The target is the large ribosomal subunit protein uL22 from a bacterium of the PVC group, possibly just one domain of it. Its binding site lies on a helical surface and the neighbouring loops.

Target sequence: MEVQALTRYARMSPKKMRDISRIIQGRKAAEAADYLALIPRKSARLIAKTLRSAIANAENNNNLSADALTVKLALIENGPVLKRFKAGARGSAMPRRKKMAHIRIVLTDGNSN

The starting binder was an antibody Fv: VH: EVQLVESGGGLVQPKGSLKLSCAASGFTFSSSTMNWVRQAPGKGLEWVARISIPFLGYVTYYADSVKDRFTISRDDSQSMLYLQMNNLKTEDTAMYYCVRRSRSYWGQGTSVTVSS VL: DIQMTQSPASLSASVGETVTITCRASGNVGKNVAWFQQKQGKSPQLLVYNANRLQDGVPSRFSGSGSGTQYSLKINSLQPEDFGSYYCQHRWRYTQTFGGGTKLEIK

Here is the predicted structure of the unmutated complex.
Amino acid sequence: MEVQALTRYARMSPKKMRDISRIIQGRKAAEAADYLALIPRKSARLIAKTLRSAIANAENNNNLSADALTVKLALIENGPVLKRFKAGARGSAMPRRKKMAHIRIVLTDGNSN
Amino acid sequence: EVQLVESGGGLVQPKGSLKLSCAASGFTFSSSTMNWVRQAPGKGLEWVARISIPFLGYVTYYADSVKDRFTISRDDSQSMLYLQMNNLKTEDTAMYYCVRRSRSYWGQGTSVTVSS
Amino acid sequence: DIQMTQSPASLSASVGETVTITCRASGNVGKNVAWFQQKQGKSPQLLVYNANRLQDGVPSRFSGSGSGTQYSLKINSLQPEDFGSYYCQHRWRYTQTFGGGTKLEIK
Repeated sequence: MEVQALTRYARMSPKKMRDISRIIQGRKAAEAADYLALIPRKSARLIAKTLRSAIANAENNNNLSADALTVKLALIENGPVLKRFKAGARGSAMPRRKKMAHIRIVLTDGNSN
Repeated sequence: EVQLVESGGGLVQPKGSLKLSCAASGFTFSSSTMNWVRQAPGKGLEWVARISIPFLGYVTYYADSVKDRFTISRDDSQSMLYLQMNNLKTEDTAMYYCVRRSRSYWGQGTSVTVSS
Repeated sequence: DIQMTQSPASLSASVGETVTITCRASGNVGKNVAWFQQKQGKSPQLLVYNANRLQDGVPSRFSGSGSGTQYSLKINSLQPEDFGSYYCQHRWRYTQTFGGGTKLEIK
């Protein structure tokens, strides 16, 4: 059985988030949670929030226990790019791009359905 | 081997209080949602309360029959589950079981008798 | 609150017979149903979880089925050690209500 959670429009670049998501993919959900708690970064907090939602979905809506779950997929999808400007030297406008990401966590109990 | 050992039961007068304890071993307690379930003499099973894990914020749920009188809590550093029972009534007389939600492992129970 | 109506309340059967115990939920519980066996003077033991999944160490003569609001426990070829009380339980969302129980006695 698989259960997922999706966080859309996270204000963090996908590259920064993928460094962390790769590490938790394939781990037991409890180990992934402990690992994320040790990382003092916004990207880890955003992924942990999505993981928490997936675990809560599994426990409350699908009768799965957190200690029986594995992170099957920890995917970071590109979101929209926000275009912004900052004042530059000599009065010019300097373009800035604010990247966004979508976080998808899929948990499994190891059984097919 | 998973073990759950309840204690703290006994005889108490109506409107009295008791605190039940459950010592857990043989599994990762901090990753396990825990429950109390009771069984009155000669009767069926009744779920009493549930407490989630630290990662999920220790969310608690209660049966309507005990709401506002009972409080479930846990100490993950000592692998202990608790049930504080206040304003006890004769209908609270039962064997109280500590139960791990995952694969529903049960303790042996502790007996509570509420009688004048 | 979701209620579980379990039937029959008691059942008399002989060794070797096949029996079925049923539970009806007052609302859809999404296969979040467990079945327990309780022998006289002992704590309950899990038989089936998630409606149809057999707990480790439970003999294959036990099976669970159902969906929505209707759930069943089937015991094929009863053995002497199968006599006792049986309970269903839903685990949908926040509450975890038990059925009233079925006492299974030897004929």

Binder residues are marked HC (heavy chain) or LC (light chain), unmarked residues are the target's, and numbering runs sequentially along each chain. All structures and binding effects described here were computed, and none was measured.

At the start, HC F55 and HC L56 lay against the helical surface around I55, while mostly polar groups met E59, N60, N63 and D67. Each mutant was compared with the reference, the best design up to that point.

The first mutant combined HC F55->D and HC S102->P. The phenylalanine had packed against A33, L51, R52 and I55, and the serine had hydrogen-bonded to D67. The pair was predicted to destabilize the complex severely, and no reliable binding mode emerged. A charge on a largely nonpolar patch and a proline in place of a hydrogen-bond donor were both plausible causes.

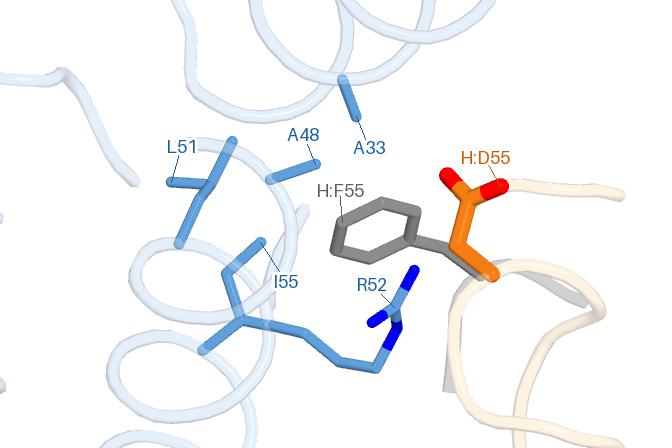
HC F55->D overlaid on the reference pose near A33, L51, R52 and I55, with the old side chain gray, the new one orange and target residues blue. Throughout, dashed lines are the polar contacts of just the one model drawn; the description keeps to bonds found in a majority of the models.

LC R53->Y was tested with LC R93->N. The former arginine had rested against N111, and the latter had made a backbone-to-backbone hydrogen bond with N60. This mutant was predicted to destabilize the complex. Its placement was too uncertain for contacts to explain why.

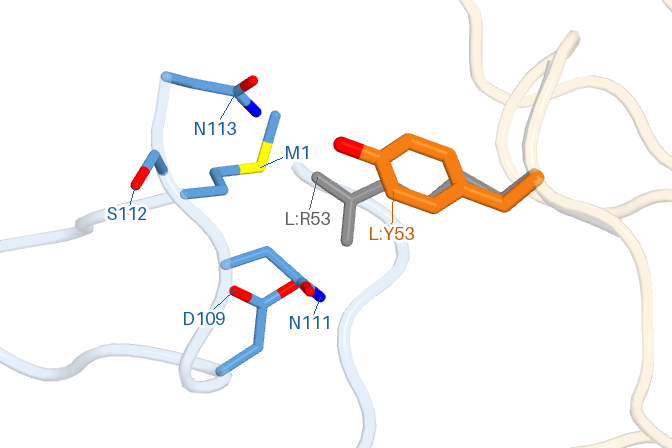
LC R53->Y overlaid on the reference pose near M1, D109, N111 and N113.

HC R50->Y and LC R93->K replaced two residues that hydrogen-bonded to N60. The predicted effect was destabilizing. The tyrosine still bonded to N60, but the lysine only grazed N60 and N61. Since the missing bond had involved the main chain, the light-chain loop may have shifted.

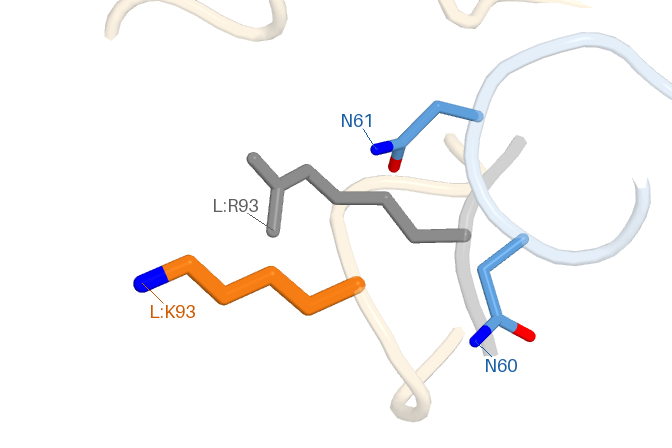
LC R93->K beside N60 and N61.

LC R91->N changed a residue packed against N63, and LC Y94->G removed a ring that scarcely reached N60. Together they were predicted to stabilize the complex, and the mutant became the reference. LC N91 kept the packing and added a hydrogen bond to N63, while HC R50 gained a salt bridge with E59 and HC R101 packed against that glutamate. Smaller side chains probably let these polar groups settle together, though neither mutation was tested alone.

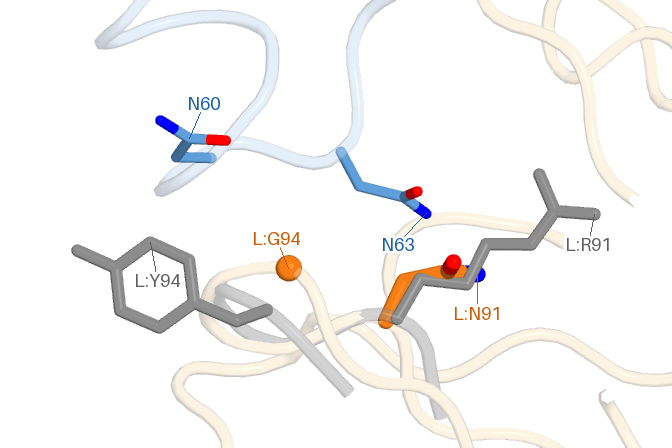
LC R91->N and LC Y94->G with N60 and N63.

Next came HC T33->F, HC R50->E, HC I53->R and LC N32->H. HC T33 and HC R50 had both bonded to E59, HC I53 had brushed A66, and LC N32 had packed against N63 and bonded to its backbone. A large destabilization was predicted, with no dependable pose. Removing a hydroxyl from E59 while placing a like charge beside it may have contributed.

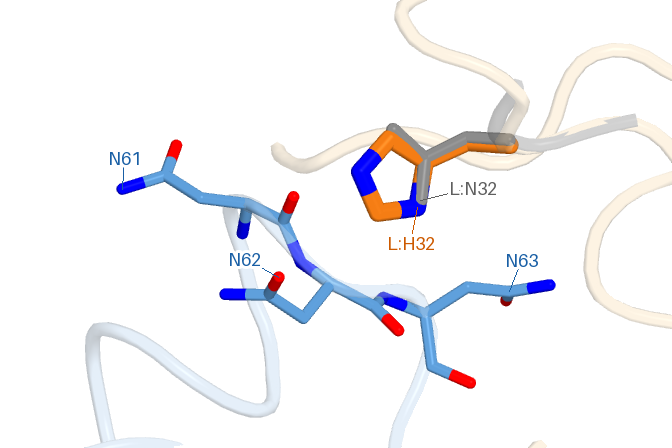
LC N32->H overlaid on the reference pose near N61, N62 and N63.

Another mutant carried HC R101->A, LC N91->Q, LC W92->G and LC R93->N. HC R101 had bonded to E59, N63 and L64, while the light-chain residues had contacted N63, N61 and N60, respectively. Predicted stability was essentially unchanged, and the reference was kept. LC Q91 bonded to the backbone of E59, and the other new residues made only glancing contact. The lost interactions were apparently dispensable or compensated.

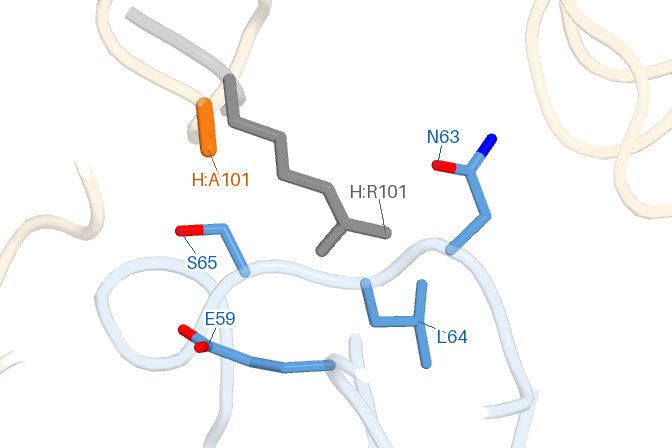
HC R101->A with E59, N63, L64 and S65.

HC R50->Y, HC L56->Y, HC R100->M and LC Y49->F were then combined. HC R50 had formed a salt bridge with E59, and HC L56 had packed against I55, A56 and E59. HC R100 had only skimmed D67, as had the framework residue LC Y49 at N63 and N111. The set was predicted to destabilize the complex greatly and gave no trustworthy pose. Loss of the salt bridge or crowding against the helix could have been responsible.

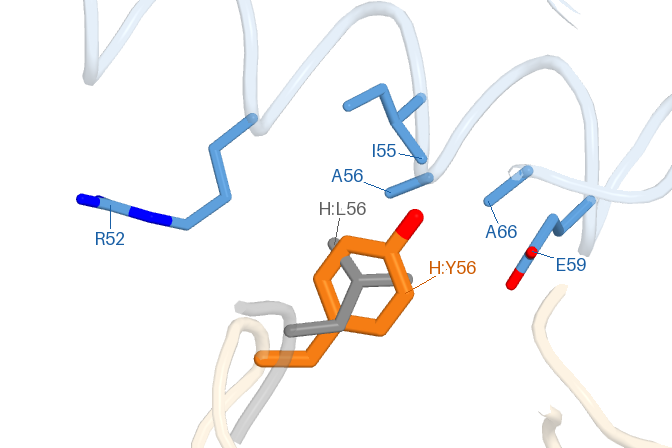
HC L56->Y near R52, I55, A56 and E59.

HC S30->R altered a serine with no persistent target contact. It was predicted to stabilize the complex and was carried into the reference. The arginine formed a salt bridge with D34, suggesting that its length and positive charge recruited an acidic group beyond the serine's reach.

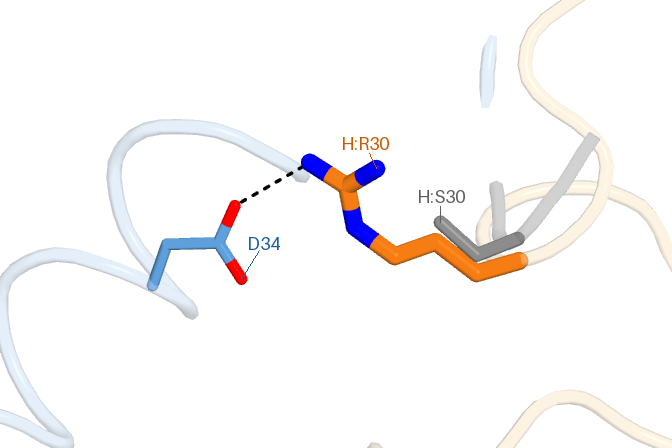
HC S30->R beside D34.

HC S32->A removed a hydroxyl from a residue that hydrogen-bonded to D67. The change was predicted to be about neutral and was not adopted. Alanine hardly touched D67, so the bond probably contributed little, as is common when water can take a donor's place.

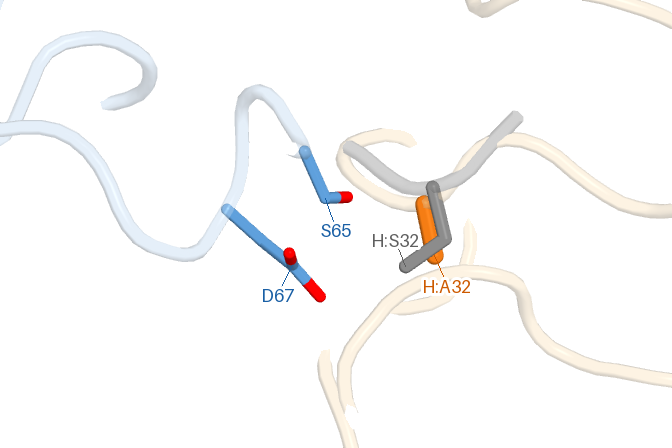
HC S32->A with S65 and D67.

HC L56->Y returned alongside HC R100->Q, HC R103->N and LC G94->Y. The leucine had packed against R52, I55 and A56, while the others had marginal contacts with D67, N111 and N60, respectively. Here the prediction was a strongly destabilized complex without a well-defined pose. A bulky ring at HC 56 was again a suspect, but its effect could not be separated from the rest.

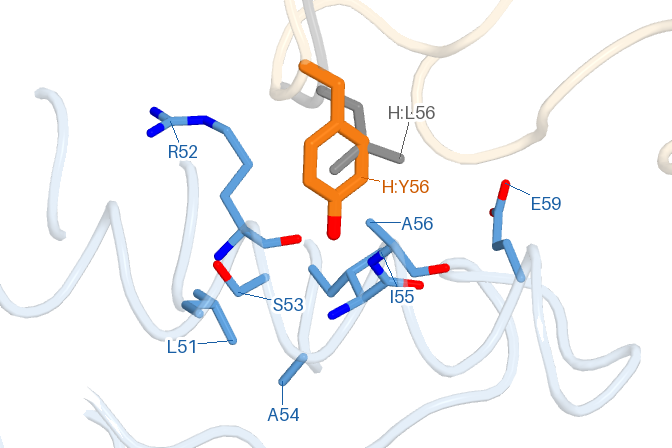
HC L56->Y overlaid on the reference pose near R52, I55, A56 and E59.

HC F55->P and HC R101->I replaced the ring lying on A33, L51, R52 and I55 and the arginine bonded to E59, N63 and L64. They were predicted to destabilize the complex. Proline retained only the A33 contact and lost the backbone bond to R52, while isoleucine packed against E59, N63 and S65. Hydrogen bonds to D67 and the N63 backbone disappeared elsewhere. Proline probably covered too little of the helical patch.

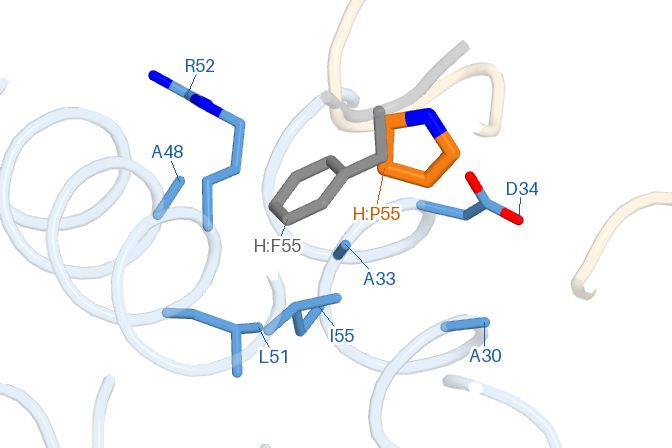
HC F55->P near A33, L51, R52 and I55.

HC R101->A was then made alone, removing the same bonds to E59, N63 and L64. Computed stability hardly moved, and the reference stood. Alanine just reached N63, and neighbouring contacts with N60, N61 and N63 were also lost. The arginine's bonds may only have repaid the cost of desolvating and ordering it. This tolerance also pointed toward the proline as the liability in the preceding mutant.

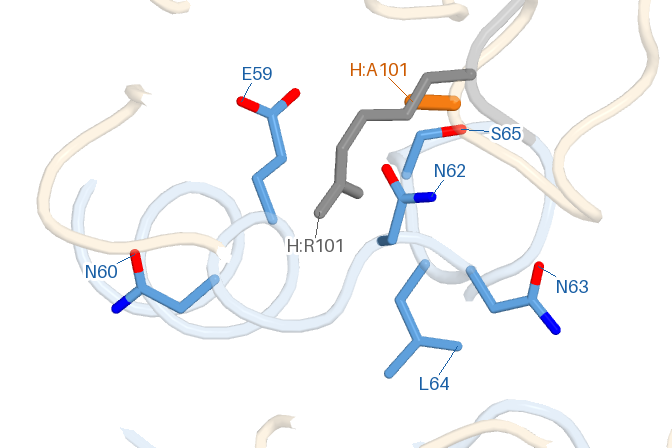
HC R101->A with E59, N63 and L64.

HC T33->Y replaced a hydrogen-bond partner of E59, and HC F55->Y added a hydroxyl to the ring on the helical patch. The complex was predicted to be destabilized. HC Y33 merely packed against E59, and HC Y55 kept A33 and I55 but lost L51 and R52. New bonds formed to E59, N60 and N61, while HC R101 let go of E59 and L64. The larger side chains seemed to have displaced the binder from its closer fit.

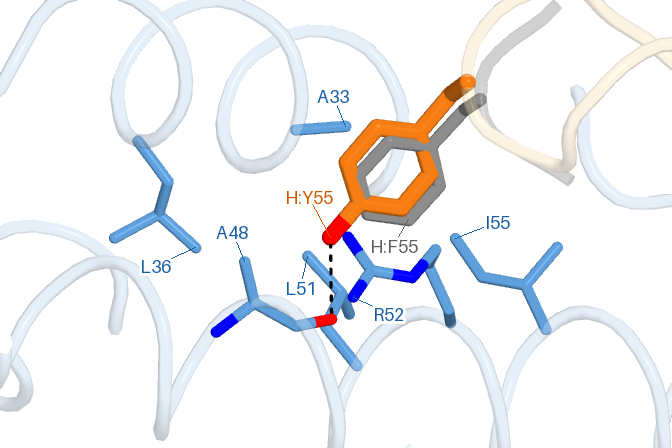
HC F55->Y near A33, L51, R52 and I55.

HC S102->R and LC R93->S changed residues bonded to D67 and the N60 backbone, respectively. This pairing was predicted to destabilize the complex. Yet the arginine formed a salt bridge with D67 and packed against S65 and A68, and the serine preserved the backbone bond. Apart from a lost bond between HC R50 and N60, the contacts offered little explanation.

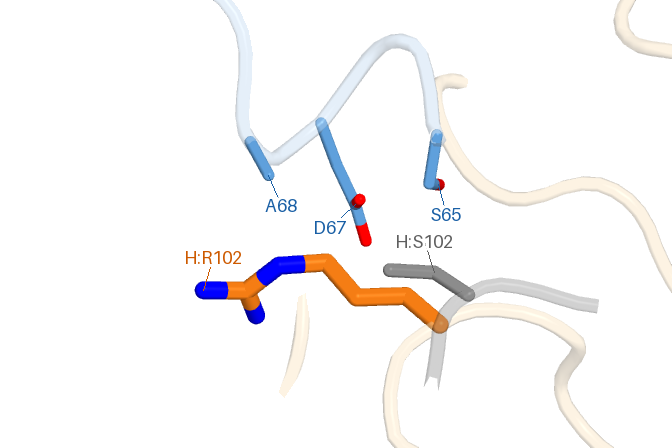
HC S102->R with S65, D67 and A68.

HC L56->W enlarged the residue packed against R52, I55 and A56. By itself it was predicted to destabilize the complex sharply, leaving no credible pose. Taken with both tyrosine-containing mutants at this position, it suggested that the space against the helix fitted leucine but not a large aromatic ring.

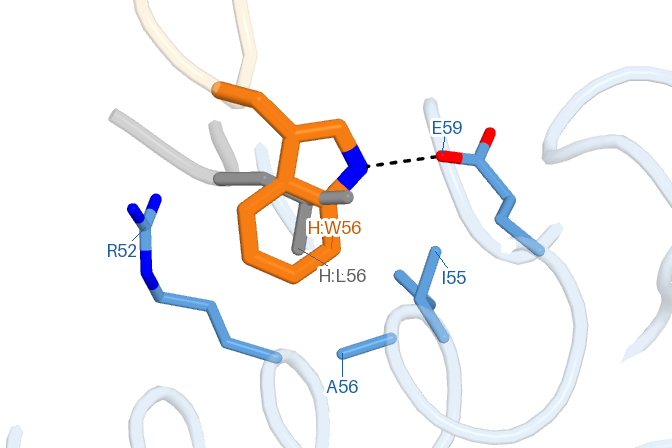
HC L56->W near R52, I55, A56 and E59.

HC S32->A, HC G57->D, HC R101->A and LC R93->N were introduced together. The glycine had no lasting target contact, whereas the others had bonded to D67, to E59, N63 and L64, and to N60, respectively. The combination was predicted to stabilize the complex and became the reference. The new residues touched the target lightly or not at all. Instead, HC T33 packed against E59 and bonded through its backbone to S65, and HC S52 bonded to E59, although the HC R50 salt bridge and light-chain bonds to N63 were lost. Each alanine had been neutral alone, so the gain may have come from a collective repositioning or from the other two mutations.

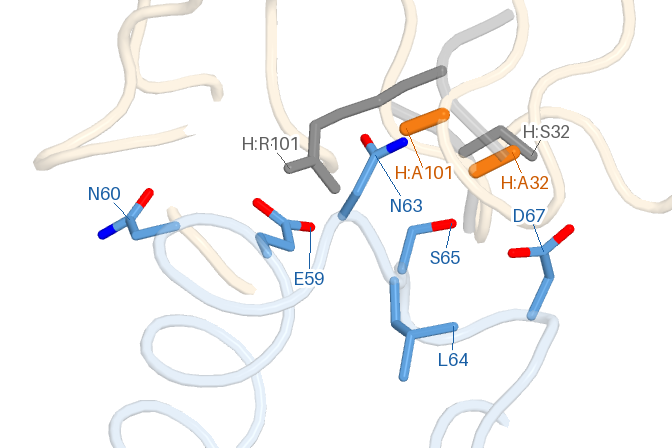
HC R101->A and HC S32->A with E59, N63, L64, S65 and D67.

HC R103->D and LC W92->G replaced residues that only brushed D109 and the N60–N61 pair, respectively. Destabilization of the complex was predicted. The aspartate made no stable contact and the glycine scarcely met N60, while HC R100 lost a salt bridge with D67 and HC S102 lost its bonds to S65. Reversing a charge near an acidic surface may have disturbed the heavy-chain loop. The glycine had appeared earlier in a neutral mutant, which made it the less likely cause.

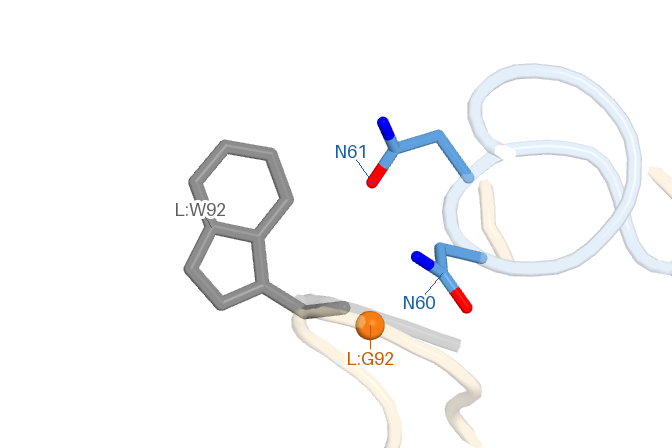
LC W92->G beside N60 and N61.

LC R53->Y was paired with LC D56->A. The arginine now rested on M1, and the aspartate grazed N111. This mutant was predicted to stabilize the complex and replaced the reference. The tyrosine packed against M1, N111 and N113, while the alanine had no regular contact. LC Y49 also gained M1, HC R50 packed against E59, and LC N32 traded a bond with N61 for one with N62. The ring probably offered a broad surface to the target's termini. Because the same tyrosine had appeared in a destabilized mutant, any benefit likely depended on its companions.

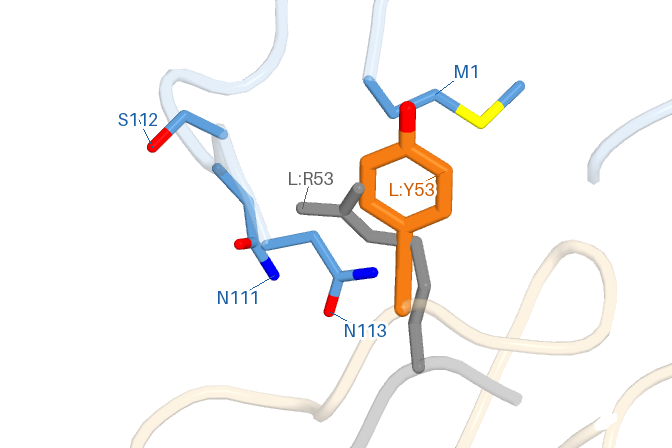
LC R53->Y with M1, N111, S112 and N113.

This was the best design overall, predicted with a confident interface to form a far more stable complex than the starting Fv. It retained HC S30->R, HC S32->A, HC G57->D and HC R101->A, together with LC R53->Y, LC D56->A, LC R91->N, LC R93->N and LC Y94->G.

Final sequence: VH: EVQLVESGGGLVQPKGSLKLSCAASGFTFRSATMNWVRQAPGKGLEWVARISIPFLDYVTYYADSVKDRFTISRDDSQSMLYLQMNNLKTEDTAMYYCVRASRSYWGQGTSVTVSS VL: DIQMTQSPASLSASVGETVTITCRASGNVGKNVAWFQQKQGKSPQLLVYNANYLQAGVPSRFSGSGSGTQYSLKINSLQPEDFGSYYCQHNWNGTQTFGGGTKLEIK

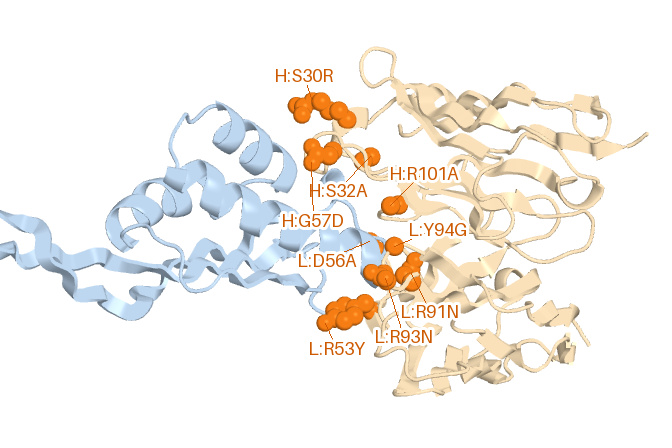
The whole final complex, with the target pale blue, the binder pale orange and side chains that differ from the start as orange spheres.

The predictions favored a closely fitted hydrophobic anchor, with phenylalanine at HC 55 and leucine at HC 56 covering A33, L51, R52, I55 and A56. Around it, they favored arginine at HC 30 for D34, small hydroxyl residues at HC 33 and HC 52 with arginine at HC 50 for E59, and arginine at HC 100 and serine at HC 102 for D67 and S65. The asparagines from N60 to N63 were best met by compact amides and backbone groups around LC 32 and LC 91 to LC 94, and the target's termini by tyrosines at LC 49 and LC 53. Alanine sufficed at HC 32 and HC 101.

The clearest thing to avoid was a large ring at HC 56. Replacements at HC 33, HC 50, HC 55 and HC 102, and an acid at HC 103, were also disfavored, though only ever in combination with other mutations. Added contacts, even a salt bridge, did not guarantee a more stable predicted complex.